The target was the bacterial divalent-cation tolerance protein CutA.

Target sequence: MLVCLVTAPHPEDAHRIARALVEERLAACVNVVPGVRSVYRWQGAVEEAGEVLLVVKTTRDRFPALRDRIAALHPYQVPEVVSLPVEDALAAYRVWVEESVAEAEPPREA

Starting antibody Fv, with heavy (HC) and light (LC) chains each numbered sequentially: VH: QVQLVQSGAEVKKPGASVKVSCKASGYTETYSLTHWVRQAPGQGLEWMGYINTKNDETKYNEKFRGKATMTSDTSASTAYMELSSLRSDDTAVYYCARQRYRRPSLAYWGQGTTVTVSS VL: DIVMTQSPSTLSASVGDRVTITCKASQDLIEYLAWYQQKPGKAPKLLISDASKLKSGVPSRFSGSGSGTEFTLTISSLQPDDFATYFCQQDWSYPLTFGQGTKLEIK

Folding the sequences together gives this model.
Amino acid sequence: MLVCLVTAPHPEDAHRIARALVEERLAACVNVVPGVRSVYRWQGAVEEAGEVLLVVKTTRDRFPALRDRIAALHPYQVPEVVSLPVEDALAAYRVWVEESVAEAEPPREA
Amino acid sequence: QVQLVQSGAEVKKPGASVKVSCKASGYTETYSLTHWVRQAPGQGLEWMGYINTKNDETKYNEKFRGKATMTSDTSASTAYMELSSLRSDDTAVYYCARQRYRRPSLAYWGQGTTVTVSS
Amino acid sequence: DIVMTQSPSTLSASVGDRVTITCKASQDLIEYLAWYQQKPGKAPKLLISDASKLKSGVPSRFSGSGSGTEFTLTISSLQPDDFATYFCQQDWSYPLTFGQGTKLEIK
Repeated sequence: MLVCLVTAPHPEDAHRIARALVEERLAACVNVVPGVRSVYRWQGAVEEAGEVLLVVKTTRDRFPALRDRIAALHPYQVPEVVSLPVEDALAAYRVWVEESVAEAEPPREA
Repeated sequence: QVQLVQSGAEVKKPGASVKVSCKASGYTETYSLTHWVRQAPGQGLEWMGYINTKNDETKYNEKFRGKATMTSDTSASTAYMELSSLRSDDTAVYYCARQRYRRPSLAYWGQGTTVTVSS
Repeated sequence: DIVMTQSPSTLSASVGDRVTITCKASQDLIEYLAWYQQKPGKAPKLLISDASKLKSGVPSRFSGSGSGTEFTLTISSLQPDDFATYFCQQDWSYPLTFGQGTKLEIK
């Protein structure tokens, strides 16, 4: 089980990304947290920006697809996508996360 | 330093179409959206939409859905906006604009392309 | 759509004056507001982002303040180069929307 941190510039970008990840079963849940103030160095200067934080719950197996999908949808050229291992979780919650990102559609091979 | 250079002024008759170009030069690794903004004569600014040049995804202001079509050619670092079925009230200056890294505001603007529609 | 209302629509002032332009939003923007300057025949120029963050190269006589639904652009001592039209713009949600503009004229 992983928790991923992603930032976006606008609430609508964050919502669009969050919705896509859940609908496509890349994430079990995404919290969208407004009011983030980011401080960073860019081209020799320290800059600030308002951003929105996405807290994404997913699995290790889904992370490569999740990461690539965020990179494709994101308005930044190089978005922040950082994963953290979950040391422990409520057992029923962990099961729910795993079930939520499991592929549900049966193969349609001809 | 990003520079946006747009195609030249156009004079069109009602019912025609026009395609405006916006060529980016300089450093462009900061973000992937190109926005389009309209300004009718003596009027304010209206956001028309954006194209994500990374994947060609677009978002249109509902007011311009069906009127404007945004495309990009990443190999030429150029975004395009086509206006169809031109009417006299499409007469305006059309700007392209881009955001700076992680800042939501429009930091870089093209010089504008004047489109005049007259019968 | 978020409606942005600027006041005044036109402002006459003299060099050296302190001027203020107000922008009101129909929704809470937090600090997702930008100010632009536009001269005749030219593209808009970004002055201020995040309500109060002055863009590099913009003279320090320009300042922005406010949060939520009310925002102010202030020019502390008006210069000849400052006669232009000023627009506020919200970048909180799509569609992005601009105020109607404030034309700053020489008295």

All structures and outcomes were computed rather than measured, with each effect judged by comparing predicted interfaces.

## Trial 1: HC L33F

HC L33F, in CDR-H1, lowered predicted affinity relative to the starting design and was discarded. The leucine had rested against target P75. The variant could not be placed reliably, so it was unclear how the larger ring affected that contact.

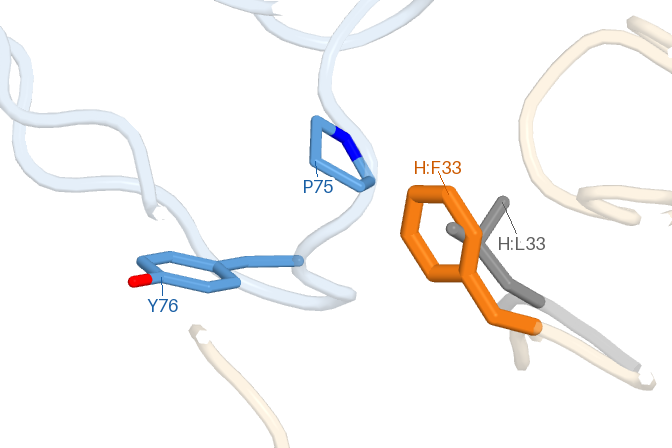
HC L33F laid onto the earlier design's pose, with the old side chain in gray, the new one in orange, and target P75 and Y76 in blue. Each close-up shows one of several predicted models, with close polar atoms joined by dashes; only those that persist from model to model count as bonds in the text.

## Trial 2: LC D50E

With LC D50E, in CDR-L2, the modelled interface deteriorated, and the edit was dropped. The aspartate had formed a salt bridge with target R37. Glutamate preserves the charge but is longer, which suggested that reach mattered here, although its own position was uncertain.

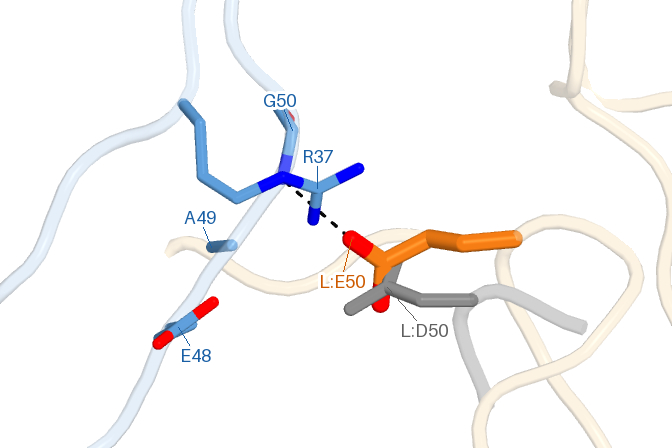
LC D50E beside target R37, E48, A49 and G50.

## Trial 3: HC K54W

The CDR-H2 edit HC K54W made the antibody less likely to bind, by the model, and was not kept. The lysine had hydrogen-bonded to the backbone of target A71, H74 and Y76. No dependable pose emerged, but a bulky indole with a single donor probably could not replace an ammonium group serving several carbonyls.

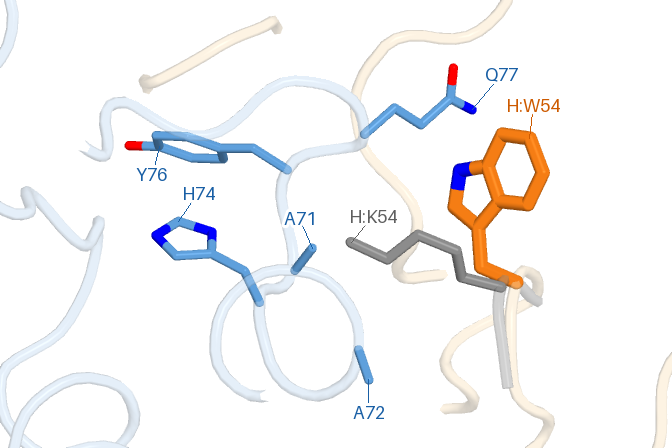
HC K54W near target A71, H74 and Y76.

## Trial 4: HC Q99H and HC R102G

Together, the CDR-H3 edits HC Q99H and HC R102G gave lower predicted affinity, and the starting design was retained. The glutamine had only grazed target H10, whereas the arginine had hydrogen-bonded to target S38, packed against Y40 and Y76, and formed salt bridges with E51 and E80. Removing the arginine was the likelier cause, but the edits were not separated and the new contacts were unresolved.

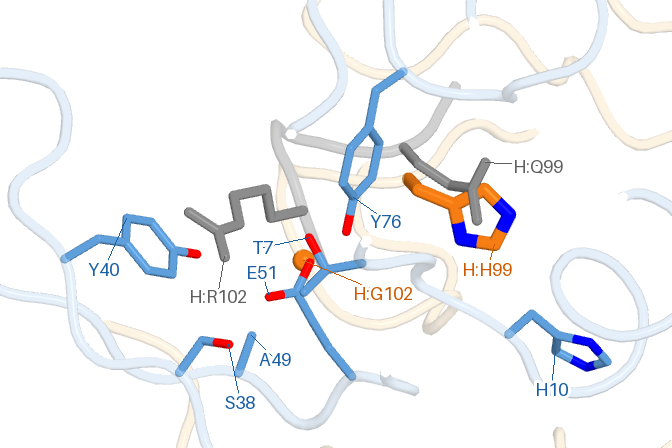
HC Q99H and HC R102G with target H10, S38, Y40, E51 and Y76.

## Trial 5: HC L33Y

With HC L33Y, the modelled interface improved, and this variant became the best design so far. The tyrosine preserved the packing against target P75 and added hydrogen bonds to target R16 and the L73 backbone, although HC R102 lost its salt bridge with target E80. Because phenylalanine had been unfavorable here, the benefit probably came from the hydroxyl.

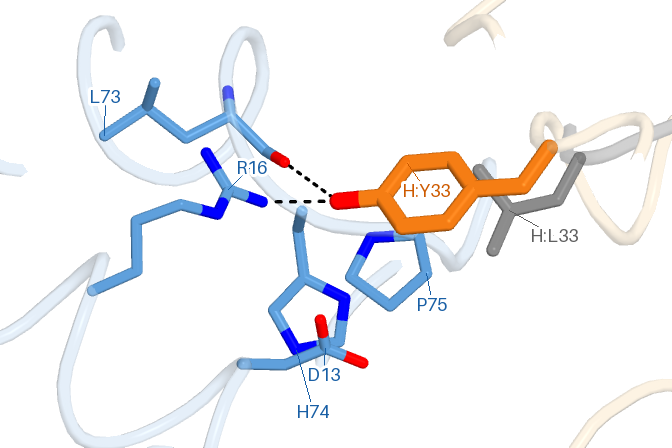
HC L33Y among target R16, L73 and P75.

## Trial 6: HC N52L and LC Y94F

Combining HC N52L in CDR-H2 with LC Y94F in CDR-L3 lowered predicted affinity, and neither was kept. The asparagine had hydrogen-bonded to the backbone of target A72, while the tyrosine had lain against target E12 and D13 and hydrogen-bonded to both, to E12 through its own backbone. Both edits removed polar groups, a plausible cost that the uncertain pose could not confirm.

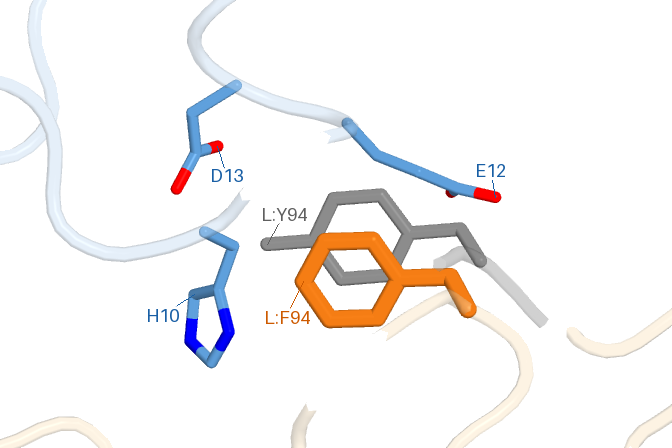
LC Y94F beside target H10, E12 and D13.

## Trial 7: LC W92Y

LC W92Y, in CDR-L3, left predicted affinity essentially unchanged and was not adopted. The tryptophan had packed against target P11 and P34, whereas the tyrosine used its backbone to hydrogen-bond to target H10. The new bond may have offset the lost packing.

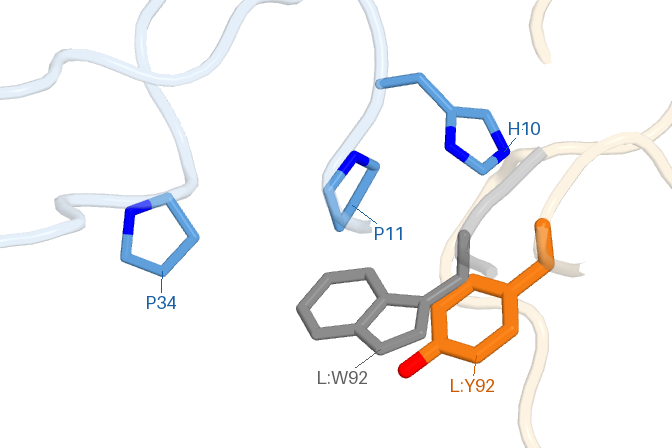
LC W92Y with target H10, P11 and P34.

## Trial 8: HC Y33F and HC K54V

When HC Y33F was paired with HC K54V, the modelled interface deteriorated sharply, and both were discarded. The edits removed the hydroxyl that had bonded to target R16 and L73 and the amine that had bonded to the backbone of target A71, H74 and Y76. No trustworthy pose was obtained, but the result agreed with the earlier single edits at these positions.

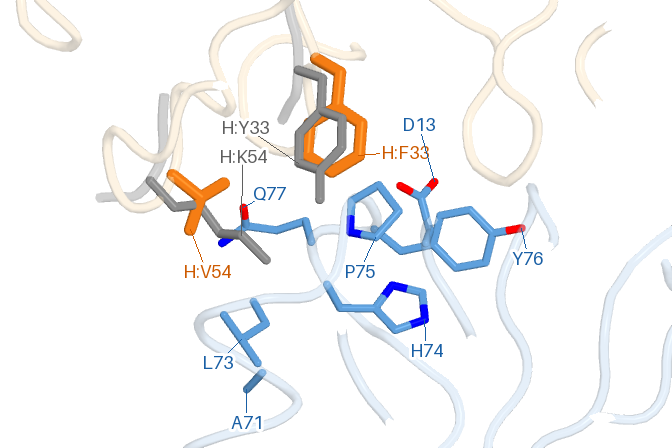
HC Y33F and HC K54V laid onto the earlier design's pose, near target A71, L73, H74, P75 and Y76.

## Trial 9: HC N55T and HC Q99L

A variant carrying HC N55T in CDR-H2 and HC Q99L in CDR-H3 was less likely to bind, by the model, and was set aside. The asparagine had hydrogen-bonded to the backbone of target A72, and the glutamine had made only marginal contact with target P9 and H10. Threonine may have been too short to preserve that bond, but the new geometry was undetermined and neither edit was tested alone.

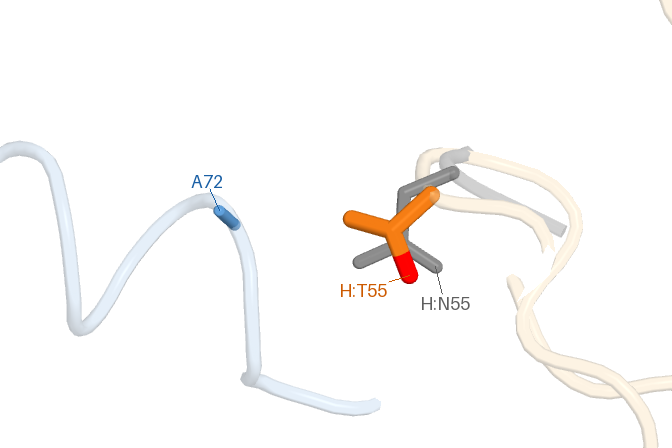
HC N55T next to target A72.

## Trial 10: HC Y31R and HC Y101A

HC Y31R in CDR-H1, made with HC Y101A in CDR-H3, gave much lower predicted affinity, and the pair was rejected. The tyrosines had packed against target P75 and W42, respectively. The variant had no well-defined pose, but losing aromatic contact with these rings was a reasonable explanation.

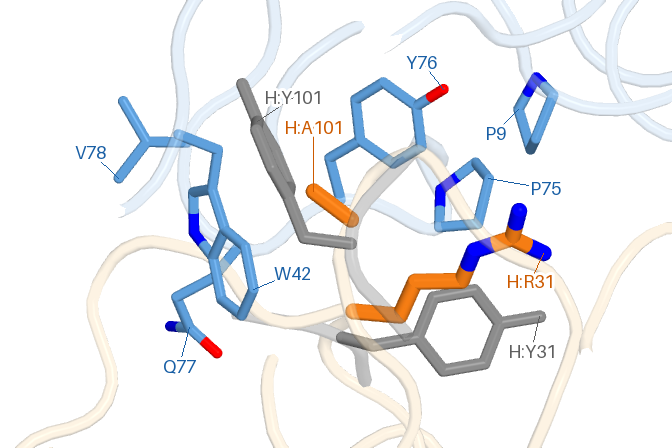
HC Y31R and HC Y101A with target P9, W42, P75 and Y76.

## Trial 11: HC Y33T and HC Y50R

After HC Y33T and the CDR-H2 edit HC Y50R, the modelled interface deteriorated, so both tyrosines were retained. Each had hydrogen-bonded to target R16, and HC Y33 had also engaged target L73 and P75. Threonine probably lacked the necessary reach, and arginine may have been repelled by target R16, though neither could be located with confidence.

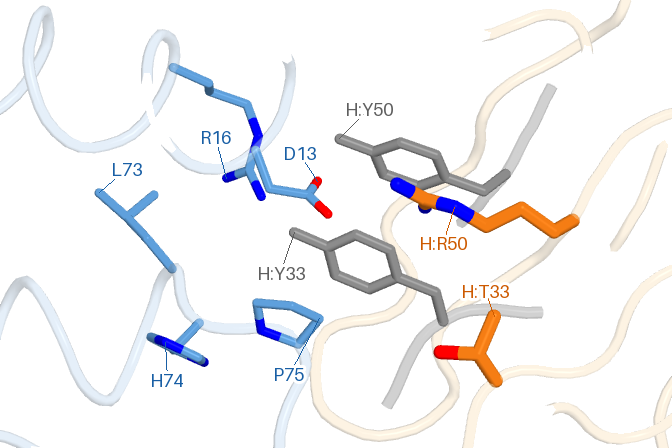
HC Y33T and HC Y50R near target D13, R16, L73 and P75.

## Trial 12: HC Y33W and HC R103K

HC Y33W together with HC R103K, in CDR-H3, lowered predicted affinity, and neither was carried forward. The tryptophan packed against target D13, R16 and P75 but lacked the tyrosine's hydrogen bonds. The lysine contacted target E47 and bonded to the E48 backbone, where the arginine had only skimmed the surface. Contacts were gained elsewhere, but they may have been outweighed by the missing hydrogen bonds and by other losses, including the salt bridge from HC R100 to target E47.

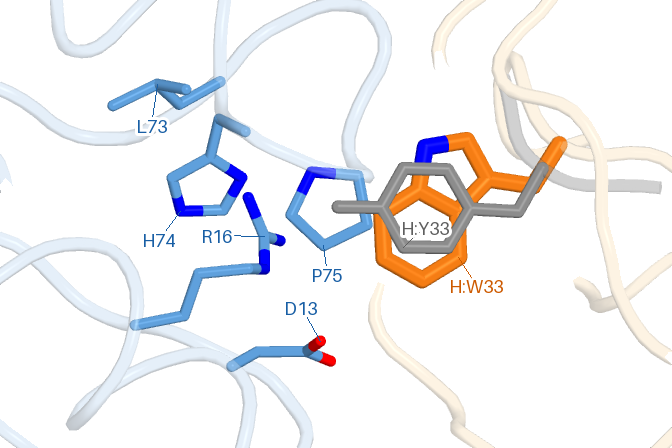
HC Y33W among target D13, R16, L73 and P75.

## Trial 13: HC Y31I and HC Y50R

With HC Y31I and HC Y50R, the antibody was about as likely to bind, by the model, and the best design so far stood. The isoleucine extended the packing from target P75 to P9 and Y76. The arginine exchanged a hydrogen bond to target R16 for a salt bridge with target E12, while bringing its positive charge close to R16. These changes and shifts elsewhere appeared to cancel.

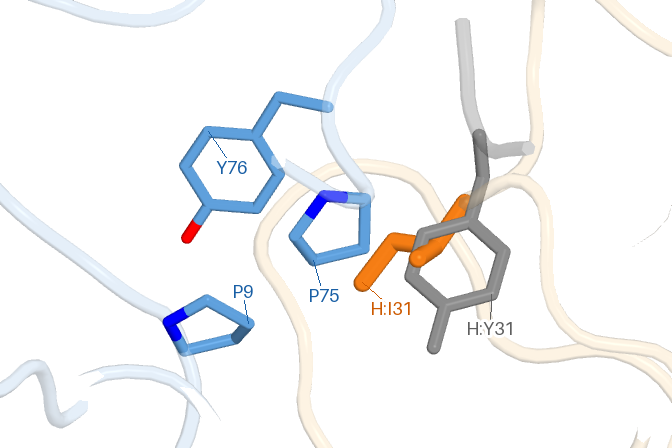
HC Y31I beside target P9, P75 and Y76.

## Trial 14: HC S32W

The CDR-H1 edit HC S32W made no appreciable difference to predicted affinity and was not retained. The backbone hydrogen bond to target P75 persisted, and the tryptophan added packing along target P75, Y76 and Q77 and a bond to the Y76 backbone. However, HC K54 lost its bonds to target H74 and Y76, which may have erased the gain.

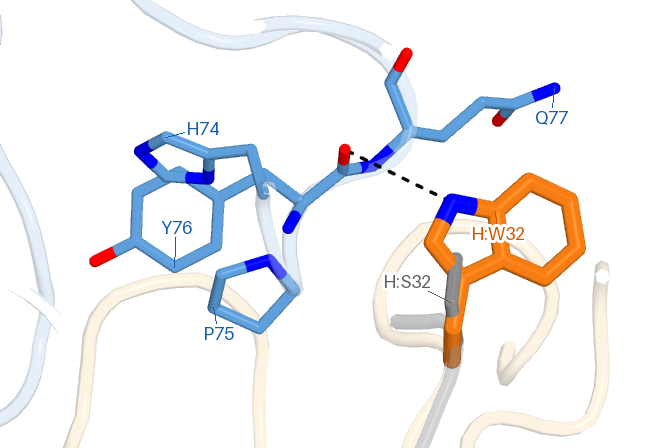
HC S32W alongside target H74, P75, Y76 and Q77.

## Trial 15: HC Q99L and HC R100Y

The adjacent CDR-H3 edits HC Q99L and HC R100Y gave higher predicted affinity and joined HC L33Y in the best design so far. The leucine packed against target P9, which the glutamine had scarcely reached. The tyrosine replaced a salt bridge to target E47 with a hydrogen bond and packing, and HC R102 regained its salt bridge with target E80. A closer fit of the loop seemed responsible, but neither edit could be credited alone.

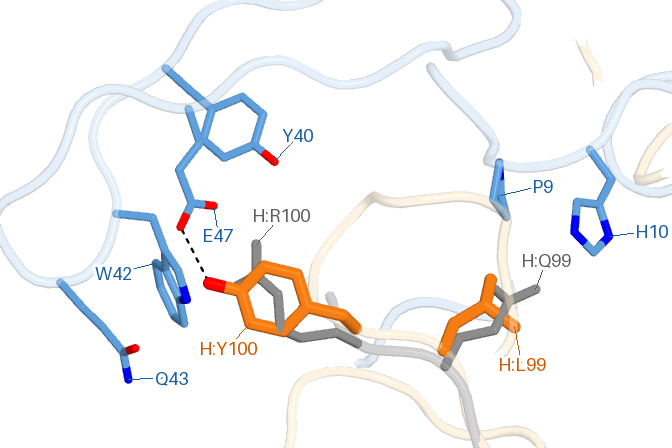
HC Q99L and HC R100Y with target P9, H10, W42 and E47.

## Trial 16: HC Y101F

HC Y101F caused the modelled interface to deteriorate and was dropped. The phenylalanine lay against target Y40 and W42 just as the tyrosine had, so the contacts did not explain the preference for the hydroxyl.

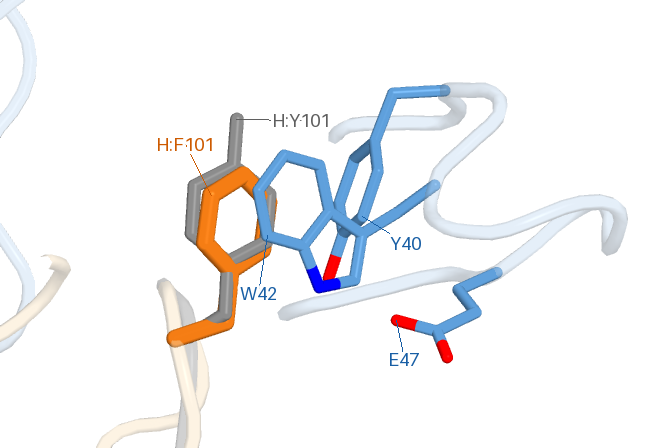
HC Y101F near target Y40, W42 and E47.

## Trial 17: HC R103Q

HC R103Q made the antibody more likely to bind, by the model, and was incorporated into the best design so far. The glutamine kept the arginine's hydrogen bond to the backbone of target E48 and added one to target Y40. A shorter amide, able to both donate and accept, appeared to suit this site despite the nearby acidic residues.

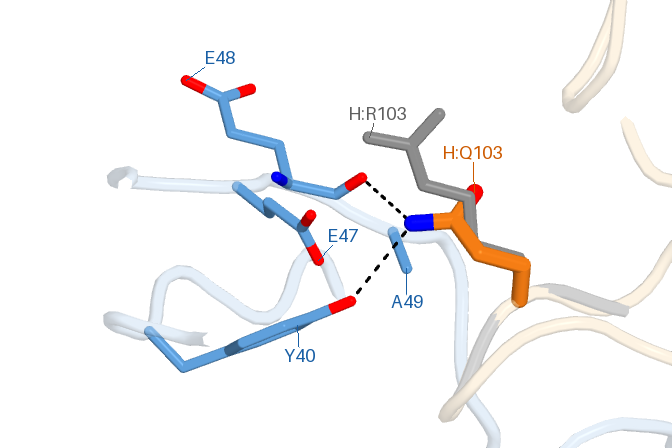
HC R103Q beside target Y40, E47, E48 and A49.

## Trial 18: HC Y31R

With HC Y31R alone, predicted affinity was far lower, and the edit was rejected. The tyrosine had rested on target P75, whereas the arginine merely brushed target Q77. Neighboring HC T30 and S32 lost their backbone hydrogen bonds to target Q77 and P75, and HC T30 also left target W42. Since isoleucine had been tolerated in trial 13, hydrophobic packing here probably held CDR-H1 in place.

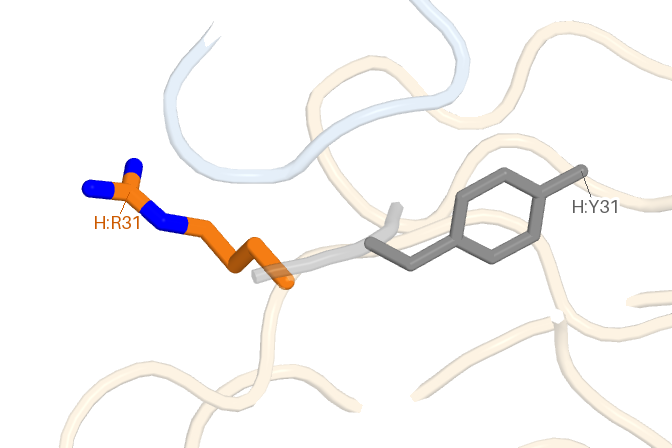
HC Y31R, with the old binder laid onto the new pose.

## Final design and interface preferences

The best design overall came from trial 17 and carried HC L33Y, Q99L, R100Y and R103Q. Its predicted affinity was far higher than that of the starting design, and its interface was modelled with moderate confidence.

Final sequence: VH: QVQLVQSGAEVKKPGASVKVSCKASGYTETYSYTHWVRQAPGQGLEWMGYINTKNDETKYNEKFRGKATMTSDTSASTAYMELSSLRSDDTAVYYCARLYYRQPSLAYWGQGTTVTVSS VL: DIVMTQSPSTLSASVGDRVTITCKASQDLIEYLAWYQQKPGKAPKLLISDASKLKSGVPSRFSGSGSGTEFTLTISSLQPDDFATYFCQQDWSYPLTFGQGTKLEIK

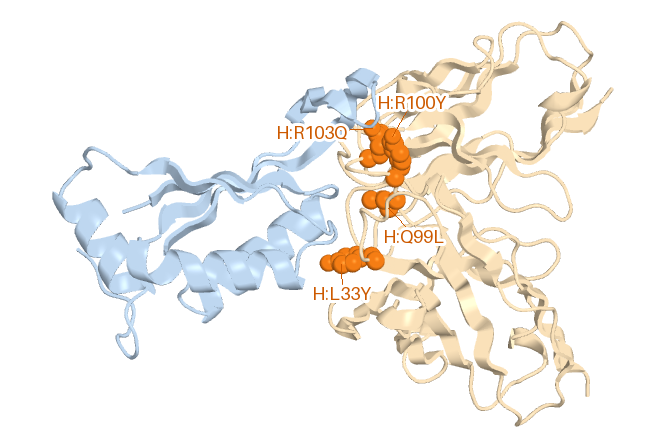
The final complex, with the target in pale blue, the binder in pale orange, and side chains that differ from the start as orange spheres.

Around target A71 to Q77, the predictions favored packing combined with hydrogen bonds to the exposed backbone. This meant a tyrosine or possibly another hydrophobic residue at HC 31, a tyrosine with its hydroxyl at HC 33, and a lysine at HC 54. Asparagines at HC 52 and 55 also seemed useful, although they were changed only in paired edits.

In CDR-H3, the favored combination placed HC L99 on target P9, HC Y100 and Y101 against target Y40, W42 and E47, HC R102 beside target E51 and E80, and the neutral amide of HC Q103 near target Y40 and E48. On the light chain, the short acid LC D50 suited target R37, LC Y94 made polar contacts with target H10, E12 and D13, and LC 92 accepted either tryptophan or tyrosine.

The predictions argued most strongly against arginine at HC 31, and also against phenylalanine at HC 33 or 101, tryptophan at HC 54 and glutamate at LC 50. They showed no benefit from extra bulk at HC 32, where new packing came at the expense of existing hydrogen bonds to the target backbone.